The surface covered by the binder was a mostly helical face of the Gp6-like head-tail connector protein from Eubacteriales. Leucines, an alanine and serines made up its middle, with an arginine toward one end and an aspartate-bearing loop at the other. The binder was a 115-residue nanobody, which met this face with its three binding loops, CDR1, CDR2 and CDR3.

Target sequence: MELKELKSRVRVKADTADEEIKGLVAACESDMRMRGIYGTEADPLYAQAIVLYCKANYGYDDNTERFREAYESLRDSMALSGDYSLGVMGYGG

Starting nanobody sequence: QLQLVESGGGLVQAGGSMRLSCAASRNIDDFIVGWHRQAPGKQRELVAKILKSYTDYADSVKGRFTISRDNTKNTVYLQMNSLKVEDTAVYYCAALDVFDVERYWGQGTQVTVSS

The predicted pose of the binder on its target:
């Protein structure tokens, strides 16, 4: 997912936010890896998890808790599936 | 915009089995669908959830309850085996659309387990 598309889905327009959004993507992927999730943004659910994480952690949205809860619920379901594990995603040890 | 209707509740003796159904008014393939329960004087708790084929359970029901779905009928089931008196509660179906971040609830169905 291109940064421009992600910013649109999170409803952020300012170019000055680019580095913060990139940092949130990296943080989200780190959080998912800690739970054994090694997907890519080609998967719509994986991409949506990133969008939800960014919405929950960027700026001053009154719906932050709602987005955080949705992110955590989606993340936990993805972690339990095994479909995103290192073996399945081809990230062999 | 999404309606959920629970059915299948009632009275059952301890050790018995019961199946709950949650019928959705439209497609819920990409929703996280869960069964929650609220016993008298207790807080509502998640019992089981399903996203696609991925399932998770509360520790208190693992090995006894099974959540499943039939996407051709837009229906999610909770099979409850080896029922205990402490399983007595109102059971609610909930669906979360992770794309629109909208949560929907059914009206609930009473499950009463007698000793």

All structures and binding outcomes here were predicted by a model, and none was measured experimentally. Numbering runs sequentially along each chain and follows no antibody scheme. Target residues are labelled as such, and all others belong to the nanobody.

## Design 1: position 96

The edit p.Leu96Asn gave a large predicted loss against the start. Leu96 in CDR3 had rested on target Ala70, and with asparagine the model could not place the nanobody reliably. A polar amide was probably a poor partner for alanine's methyl group.

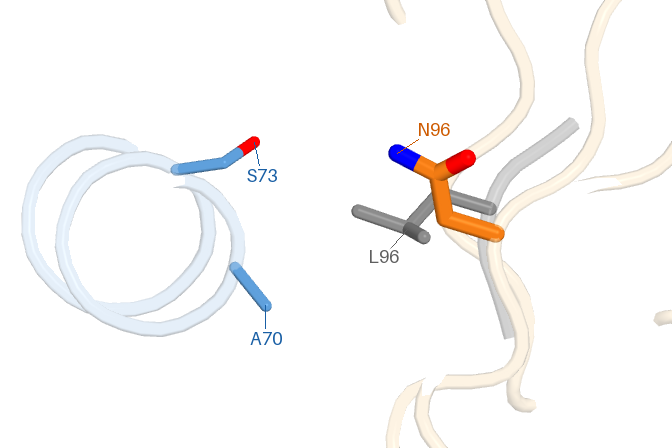
The edit p.Leu96Asn, with the old side chain in gray, the new one in orange, and target Ala70 and Ser73 in blue. Here and below, any dashes link polar atoms that lie close in one sampled model; some don't hold up in repeat predictions, and the text doesn't count them.

## Design 2: positions 49 and 101

The pair p.Lys49Tyr/p.Val101Tyr underperformed badly in silico. Lys49 in CDR2 had only grazed the target, whereas Val101 in CDR3 had lain against target Arg66 and Phe67, its backbone hydrogen-bonding to that arginine. No dependable pose emerged. A ring may have crowded the valine's site, but neither edit was tested alone.

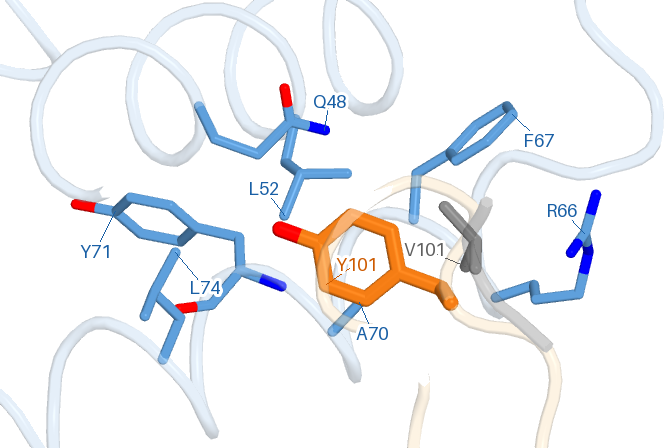
The edit p.Val101Tyr, overlaid on the earlier pose, near target Arg66, Phe67 and Ala70.

## Design 3: position 99

With p.Phe99His, the nanobody was far less likely to bind, by the model. Phe99 in CDR3 had covered target Leu45 and Gln48, and its replacement left the docking uncertain. Histidine's smaller, more polar ring presumably suited the leucine less well.

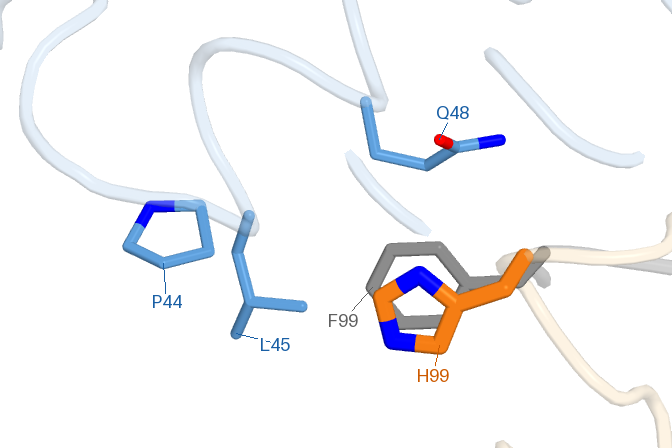
The edit p.Phe99His beside target Pro44, Leu45 and Gln48.

## Design 4: position 56

The edit p.Asp56Ile was expected to hurt. Asp56 in CDR2 had leaned on target Leu80, so a hydrophobic replacement might have seemed suitable, yet the model found no convincing arrangement. The old contact did not explain the loss.

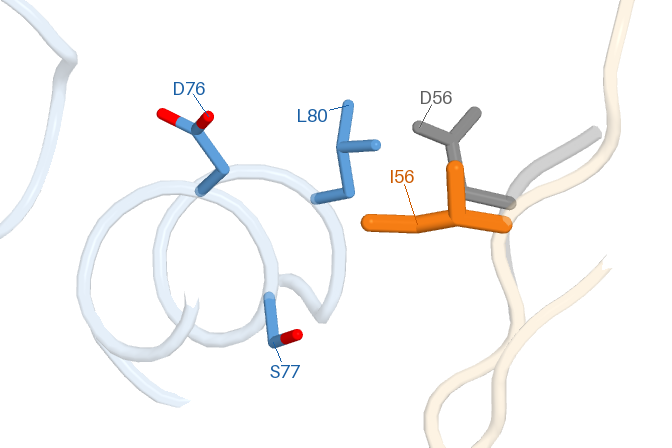
The edit p.Asp56Ile near target Asp76, Ser77 and Leu80.

## Design 5: positions 51 and 96

The predicted effect of p.Leu51Gln/p.Leu96Tyr was negative. Leu51 in CDR2 had touched target Ser77, and Leu96 target Ala70. With both leucines replaced and no trustworthy pose, this design alone could not show which edit was responsible.

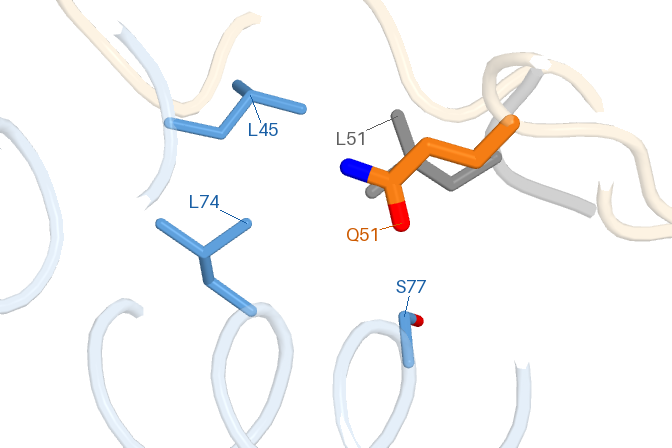
The edit p.Leu51Gln among target Leu45, Leu74 and Ser77.

## Design 6: position 96

On its own, p.Leu96Tyr outperformed the start in silico and was carried forward. Tyrosine kept the contact with target Ala70, hydrogen-bonded to its backbone and reached target Ser73. Nearby, the Asp100 backbone bonded to target Arg66 and Val101 met target Ala70, although Ile32 lost target Leu74.

Unlike asparagine, tyrosine offered a broad nonpolar face along with its polar tip, which may explain their opposite outcomes. The result also implicated Gln51 in the loss of design 5.

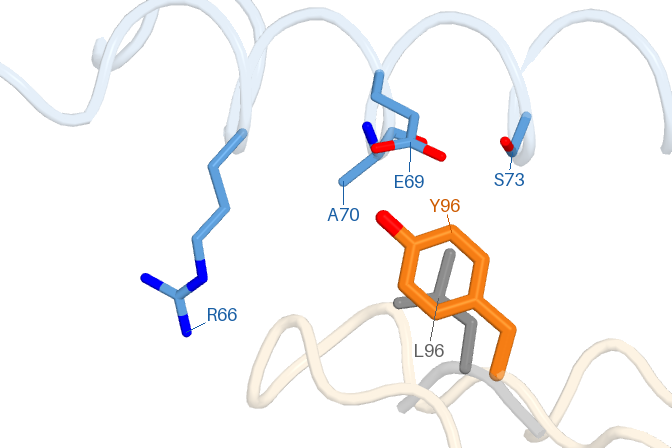
The edit p.Leu96Tyr beside target Glu69, Ala70 and Ser73.

## Design 7: position 49

The edit p.Lys49Gln made no appreciable predicted difference to the best design so far and was not kept. Lysine had skimmed target Asp76 and Ser77, and glutamine skimmed only the serine. The positive charge apparently contributed little.

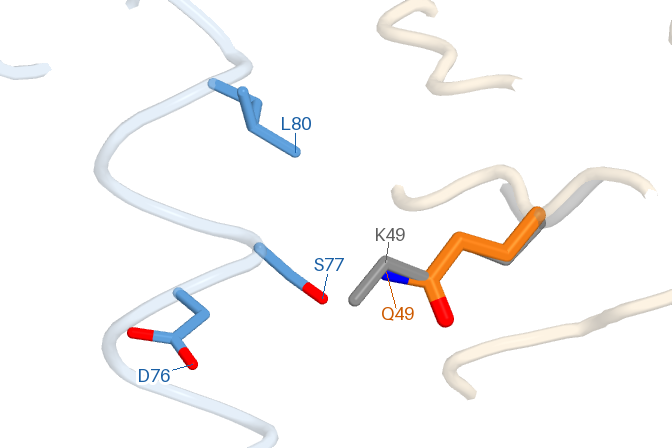
The edit p.Lys49Gln near target Asp76, Ser77 and Leu80.

## Design 8: position 103

The predicted effect of p.Arg103His was neutral, so arginine stayed. This CDR3 residue had brushed target Ser73, while histidine made no lasting contact, as might be expected of a peripheral position.

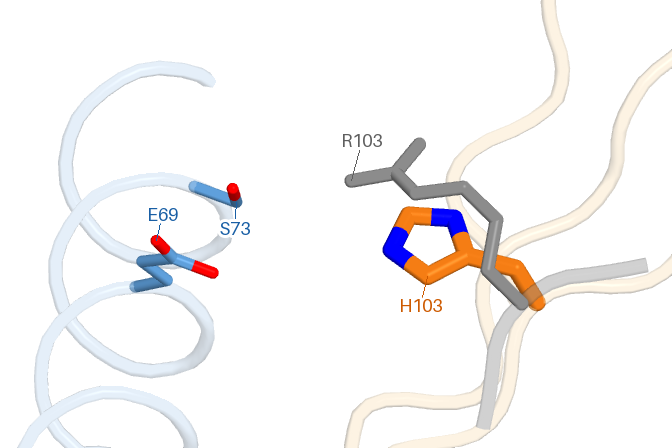
The edit p.Arg103His with target Glu69 and Ser73.

## Design 9: positions 54 and 56

The CDR2 pair p.Tyr54Arg/p.Asp56Asn brought a predicted gain, and both edits joined Tyr96 in the best design so far. Tyr54 had lain against target Met78, Ser81 and Tyr84, with hydrogen bonds to target Asp83 and Tyr84. Arginine instead rested on target Met78 and bonded to its backbone. Asn56 exchanged target Leu80 for light contact with target Ser81 and Gly82, and Ile32 gained target Ser77.

Both edits made CDR2 more positive, which may have suited the nearby target Asp83, but their shares could not be separated.

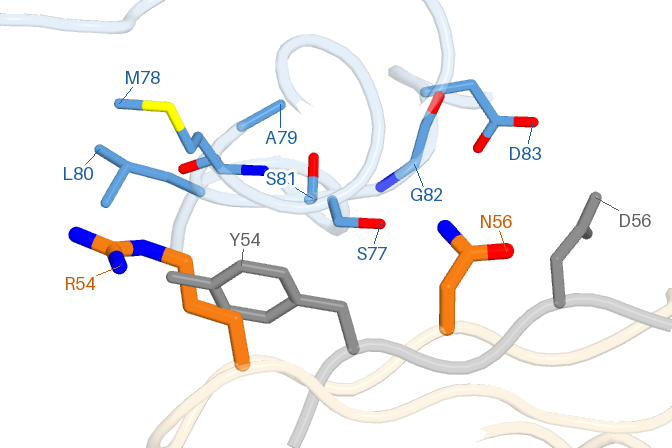
The edits p.Tyr54Arg/p.Asp56Asn along target Met78, Leu80, Ser81 and Asp83.

## Design 10: positions 32 and 54

Combining p.Ile32Val/p.Arg54Tyr was expected to hurt greatly. Ile32 in CDR1 had sat on target Ser73 and Ser77, and Arg54 on target Met78, but the variant had no reliable placement. Because earlier designs had accommodated Tyr54, the shortened side chain at 32 was a plausible, unproven cause.

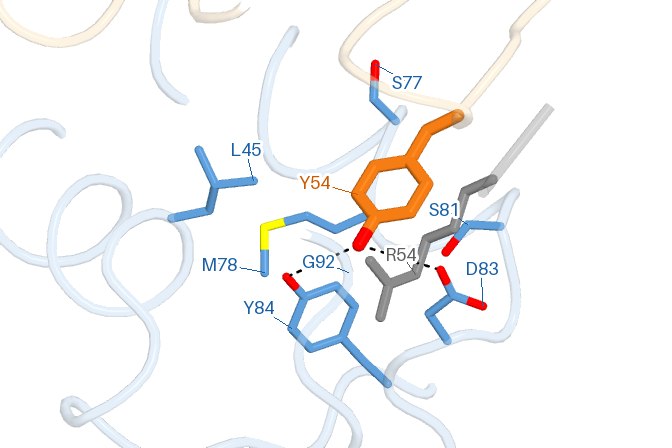
The edit p.Arg54Tyr near target Met78, Ser81, Asp83 and Tyr84.

## Design 11: positions 30 and 54

With p.Asp30Tyr/p.Arg54Gly, the nanobody was more likely to bind, by the model, and both edits were kept. In CDR1, Asp30 had scarcely reached target Leu45, whereas tyrosine lay against target Pro44 and Leu45. Glycine gave up arginine's hold on target Met78 and only grazed target Leu80 and Ser81. The nanobody shifted, bringing Lys52 against target Asp83 and Tyr84 and letting Ser53 hydrogen-bond to target Ser81.

The ring plausibly suited the nonpolar patch better than a carboxylate, and glycine may have given CDR2 room to settle. Either or both could have produced the gain.

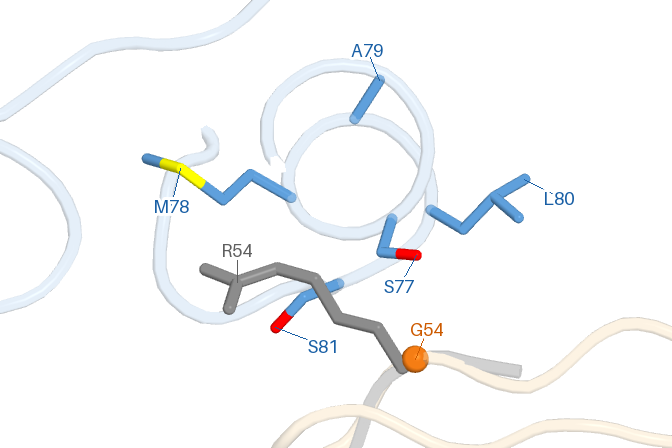
The edit p.Arg54Gly beside target Met78, Leu80 and Ser81.

## Design 12: position 55

The edit p.Thr55Phe performed about level with the best design so far in silico and was set aside. Both side chains at this CDR2 position merely brushed target Leu80, so the ring added no real packing, and Leu51 lost target Met78.

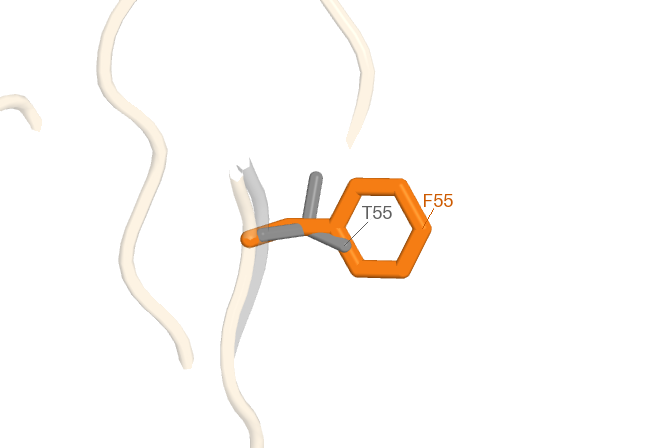
The edit p.Thr55Phe, with no target residue near enough to draw.

## Design 13: position 32

The predicted effect of p.Ile32Phe was strongly negative. Isoleucine had fitted against target Ser73 and Ser77, one helical turn apart, and phenylalanine left the pose unresolved. The space against the helix was probably too tight for a rigid ring.

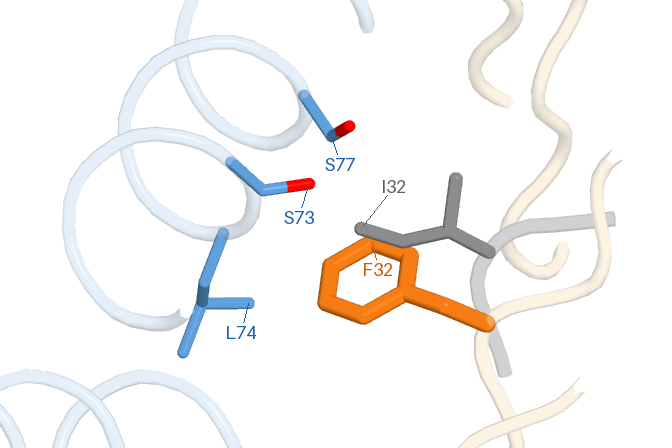
The edit p.Ile32Phe facing target Ser73, Leu74 and Ser77.

## Design 14: position 51

The edit p.Leu51Asp produced a large predicted loss. Leu51 had by now nestled among target Leu45, Ser77 and Met78, and aspartate yielded no credible complex. Stripping water from a charge in such nonpolar surroundings was likely costly, consistent with the earlier result for polar glutamine.

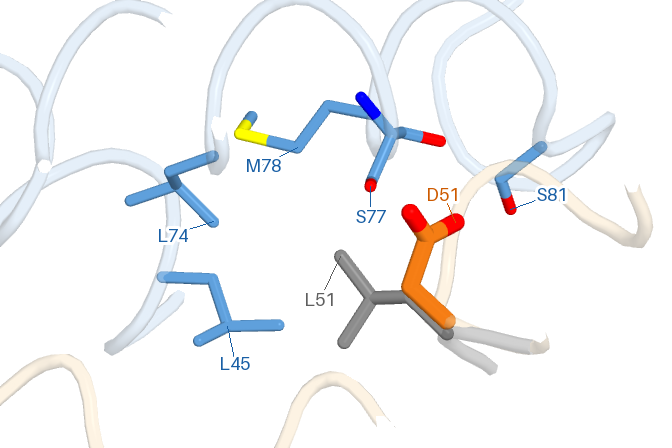
The edit p.Leu51Asp, overlaid on the earlier pose, among target Leu45, Ser77 and Met78.

## Design 15: positions 54 and 56

The pair p.Gly54Ala/p.Asn56Asp was expected neither to help nor to hurt, and was not adopted. Alanine pressed more closely on target Leu80 and Ser81, and aspartate kept the contact with target Leu80 that Asn56 had made in the shifted pose. Ile32, Leu51 and Lys52 lost target Ser77, Met78 and Asp83, respectively, so gains and losses may have cancelled.

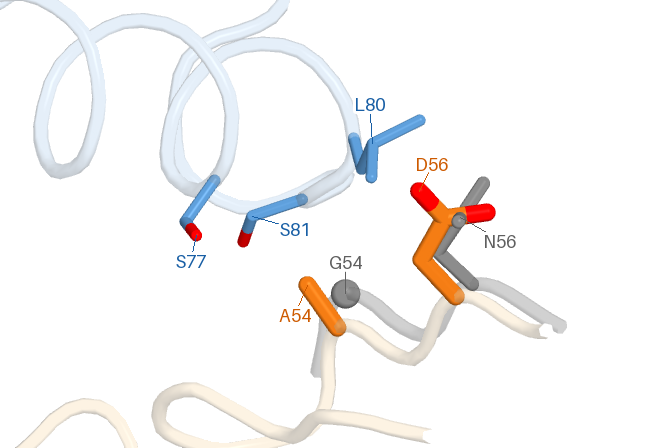
The edits p.Gly54Ala/p.Asn56Asp near target Ser77, Leu80 and Ser81.

## Design 16: positions 55 and 98

With p.Thr55Trp/p.Val98His, binding was much less likely, by the model. Val98 in CDR3 had rested on target Leu74, its backbone bonded to target Gln48, and the variant could not be docked with confidence. Since the marginal position 55 had tolerated phenylalanine, the bulkier, polar histidine at 98 was the likelier cause, though it was not isolated.

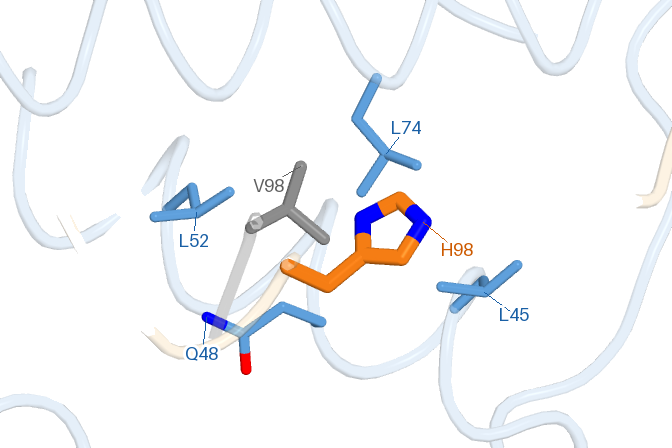
The edit p.Val98His, overlaid on the earlier pose, near target Gln48, Leu52 and Leu74.

## Design 17: positions 51 and 54

The pair p.Leu51Ile/p.Gly54Glu underperformed by a wide margin in silico. Isoleucine kept target Leu45 but lost target Ser77 and Met78. Glutamate lay against target Ser81 and Asp83, putting two negative charges close together, and Lys52 and Ser53 lost the contacts gained in design 11. Charge repulsion and altered branching could both have contributed.

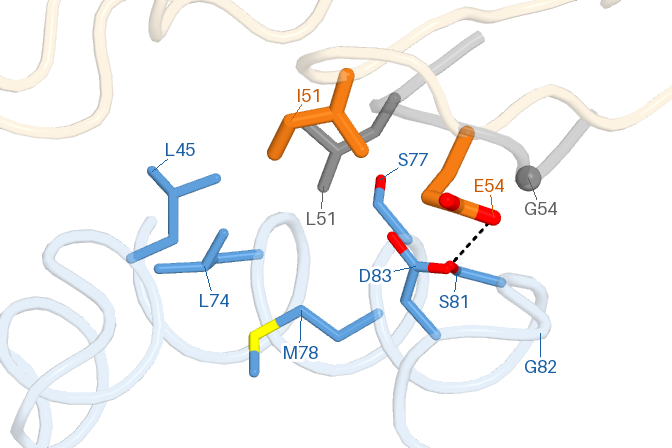
The edits p.Leu51Ile/p.Gly54Glu with target Leu45, Met78, Ser81 and Asp83.

## Design 18: positions 51 and 100

The edits p.Leu51Ile/p.Asp100Ser gave a predicted loss. Isoleucine held target Leu45 and Ser77 but not target Met78, and Ser100 in CDR3 lacked aspartate's backbone bond to target Arg66. New hydrogen bonds from Lys49 to target Ser77 and from Lys52 to target Tyr84 apparently did not compensate, as Lys52's packing on the target loop and Ser53's bond to target Ser81 also disappeared. Neither edit could be blamed alone.

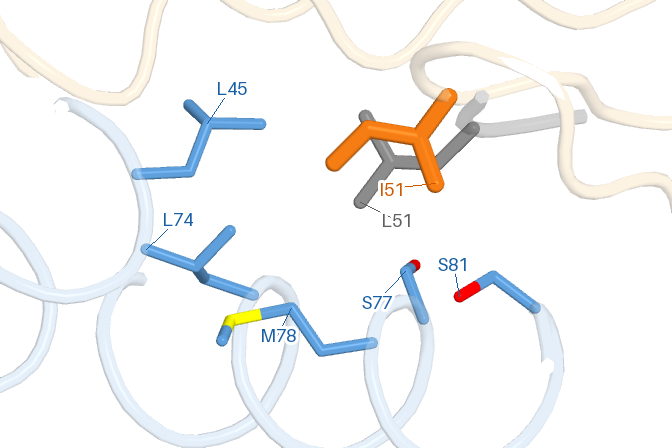
The edit p.Leu51Ile among target Leu45, Ser77 and Met78.

## Design 19: positions 32 and 54

The pair p.Ile32Leu/p.Gly54Lys was expected to hurt severely. Leucine preserved the contacts with target Ser73 and Ser77, while lysine reached target Met78. Lys52 lost target Asp83 and Tyr84, and Ser53 its bond to target Ser81. A long side chain at 54 may have displaced CDR2, but arginine had been accommodated there before the pose shifted, and a cost from Leu32 remained possible.

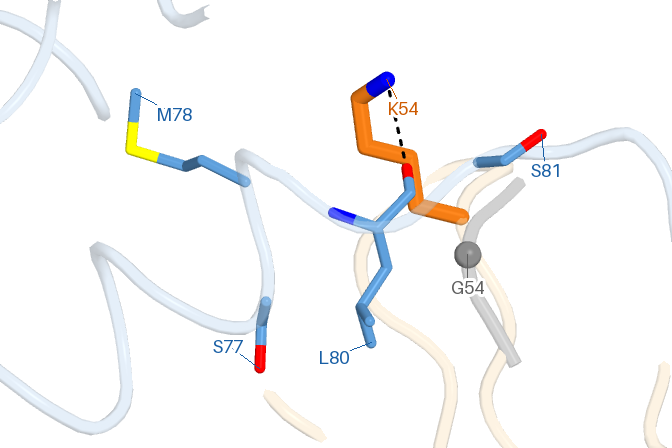
The edit p.Gly54Lys beside target Met78, Leu80 and Ser81.

## What the predictions favored

Design 11 was the best overall, a large predicted gain over the start with a confidently modelled interface. It carried p.Asp30Tyr/p.Tyr54Gly/p.Asp56Asn/p.Leu96Tyr.

Final nanobody sequence: QLQLVESGGGLVQAGGSMRLSCAASRNIDYFIVGWHRQAPGKQRELVAKILKSGTNYADSVKGRFTISRDNTKNTVYLQMNSLKVEDTAVYYCAAYDVFDVERYWGQGTQVTVSS

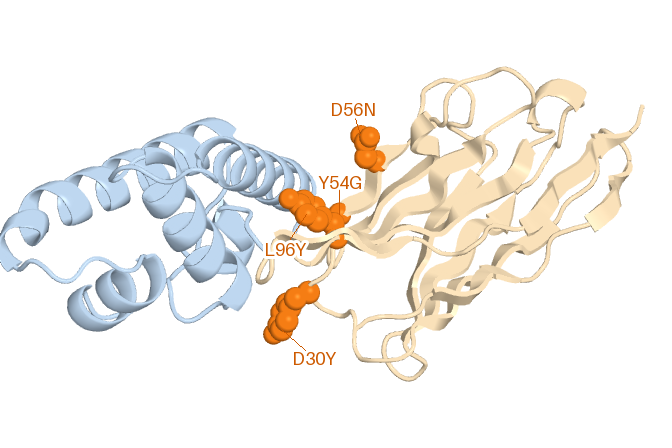
The final complex, with the target in pale blue, the nanobody in pale orange, and side chains that differ from the start as orange spheres.

The predictions favored closely fitting nonpolar side chains over the helices: Ile32 on target Ser73 and Ser77, Leu51 among target Leu45, Ser77 and Met78, Val98 on target Leu74, and Val101 on target Arg66, Phe67 and Ala70. Aromatic rings flanked them, with Tyr30 and Phe99 over target Pro44 and Leu45, and Tyr96, the only gain traced to a single edit, over target Ala70 and Ser73.

Polar contacts completed the modelled interface. The CDR3 backbone bonded to target Gln48 and Arg66, and Glu102 formed a salt bridge with that arginine. At the other end, Lys52 and Ser53 engaged the target loop from Ser81 to Tyr84, an arrangement that fared best with glycine or alanine at 54 and asparagine or aspartate at 56.

The model disfavored polar residues at 51, asparagine at 96, histidine at 99, phenylalanine at 32 and isoleucine at 56. Paired edits also cautioned, less directly, against reshaping Ile32 or Leu51, enlarging Val98 or Val101, and placing a negative charge at 54 beside target Asp83.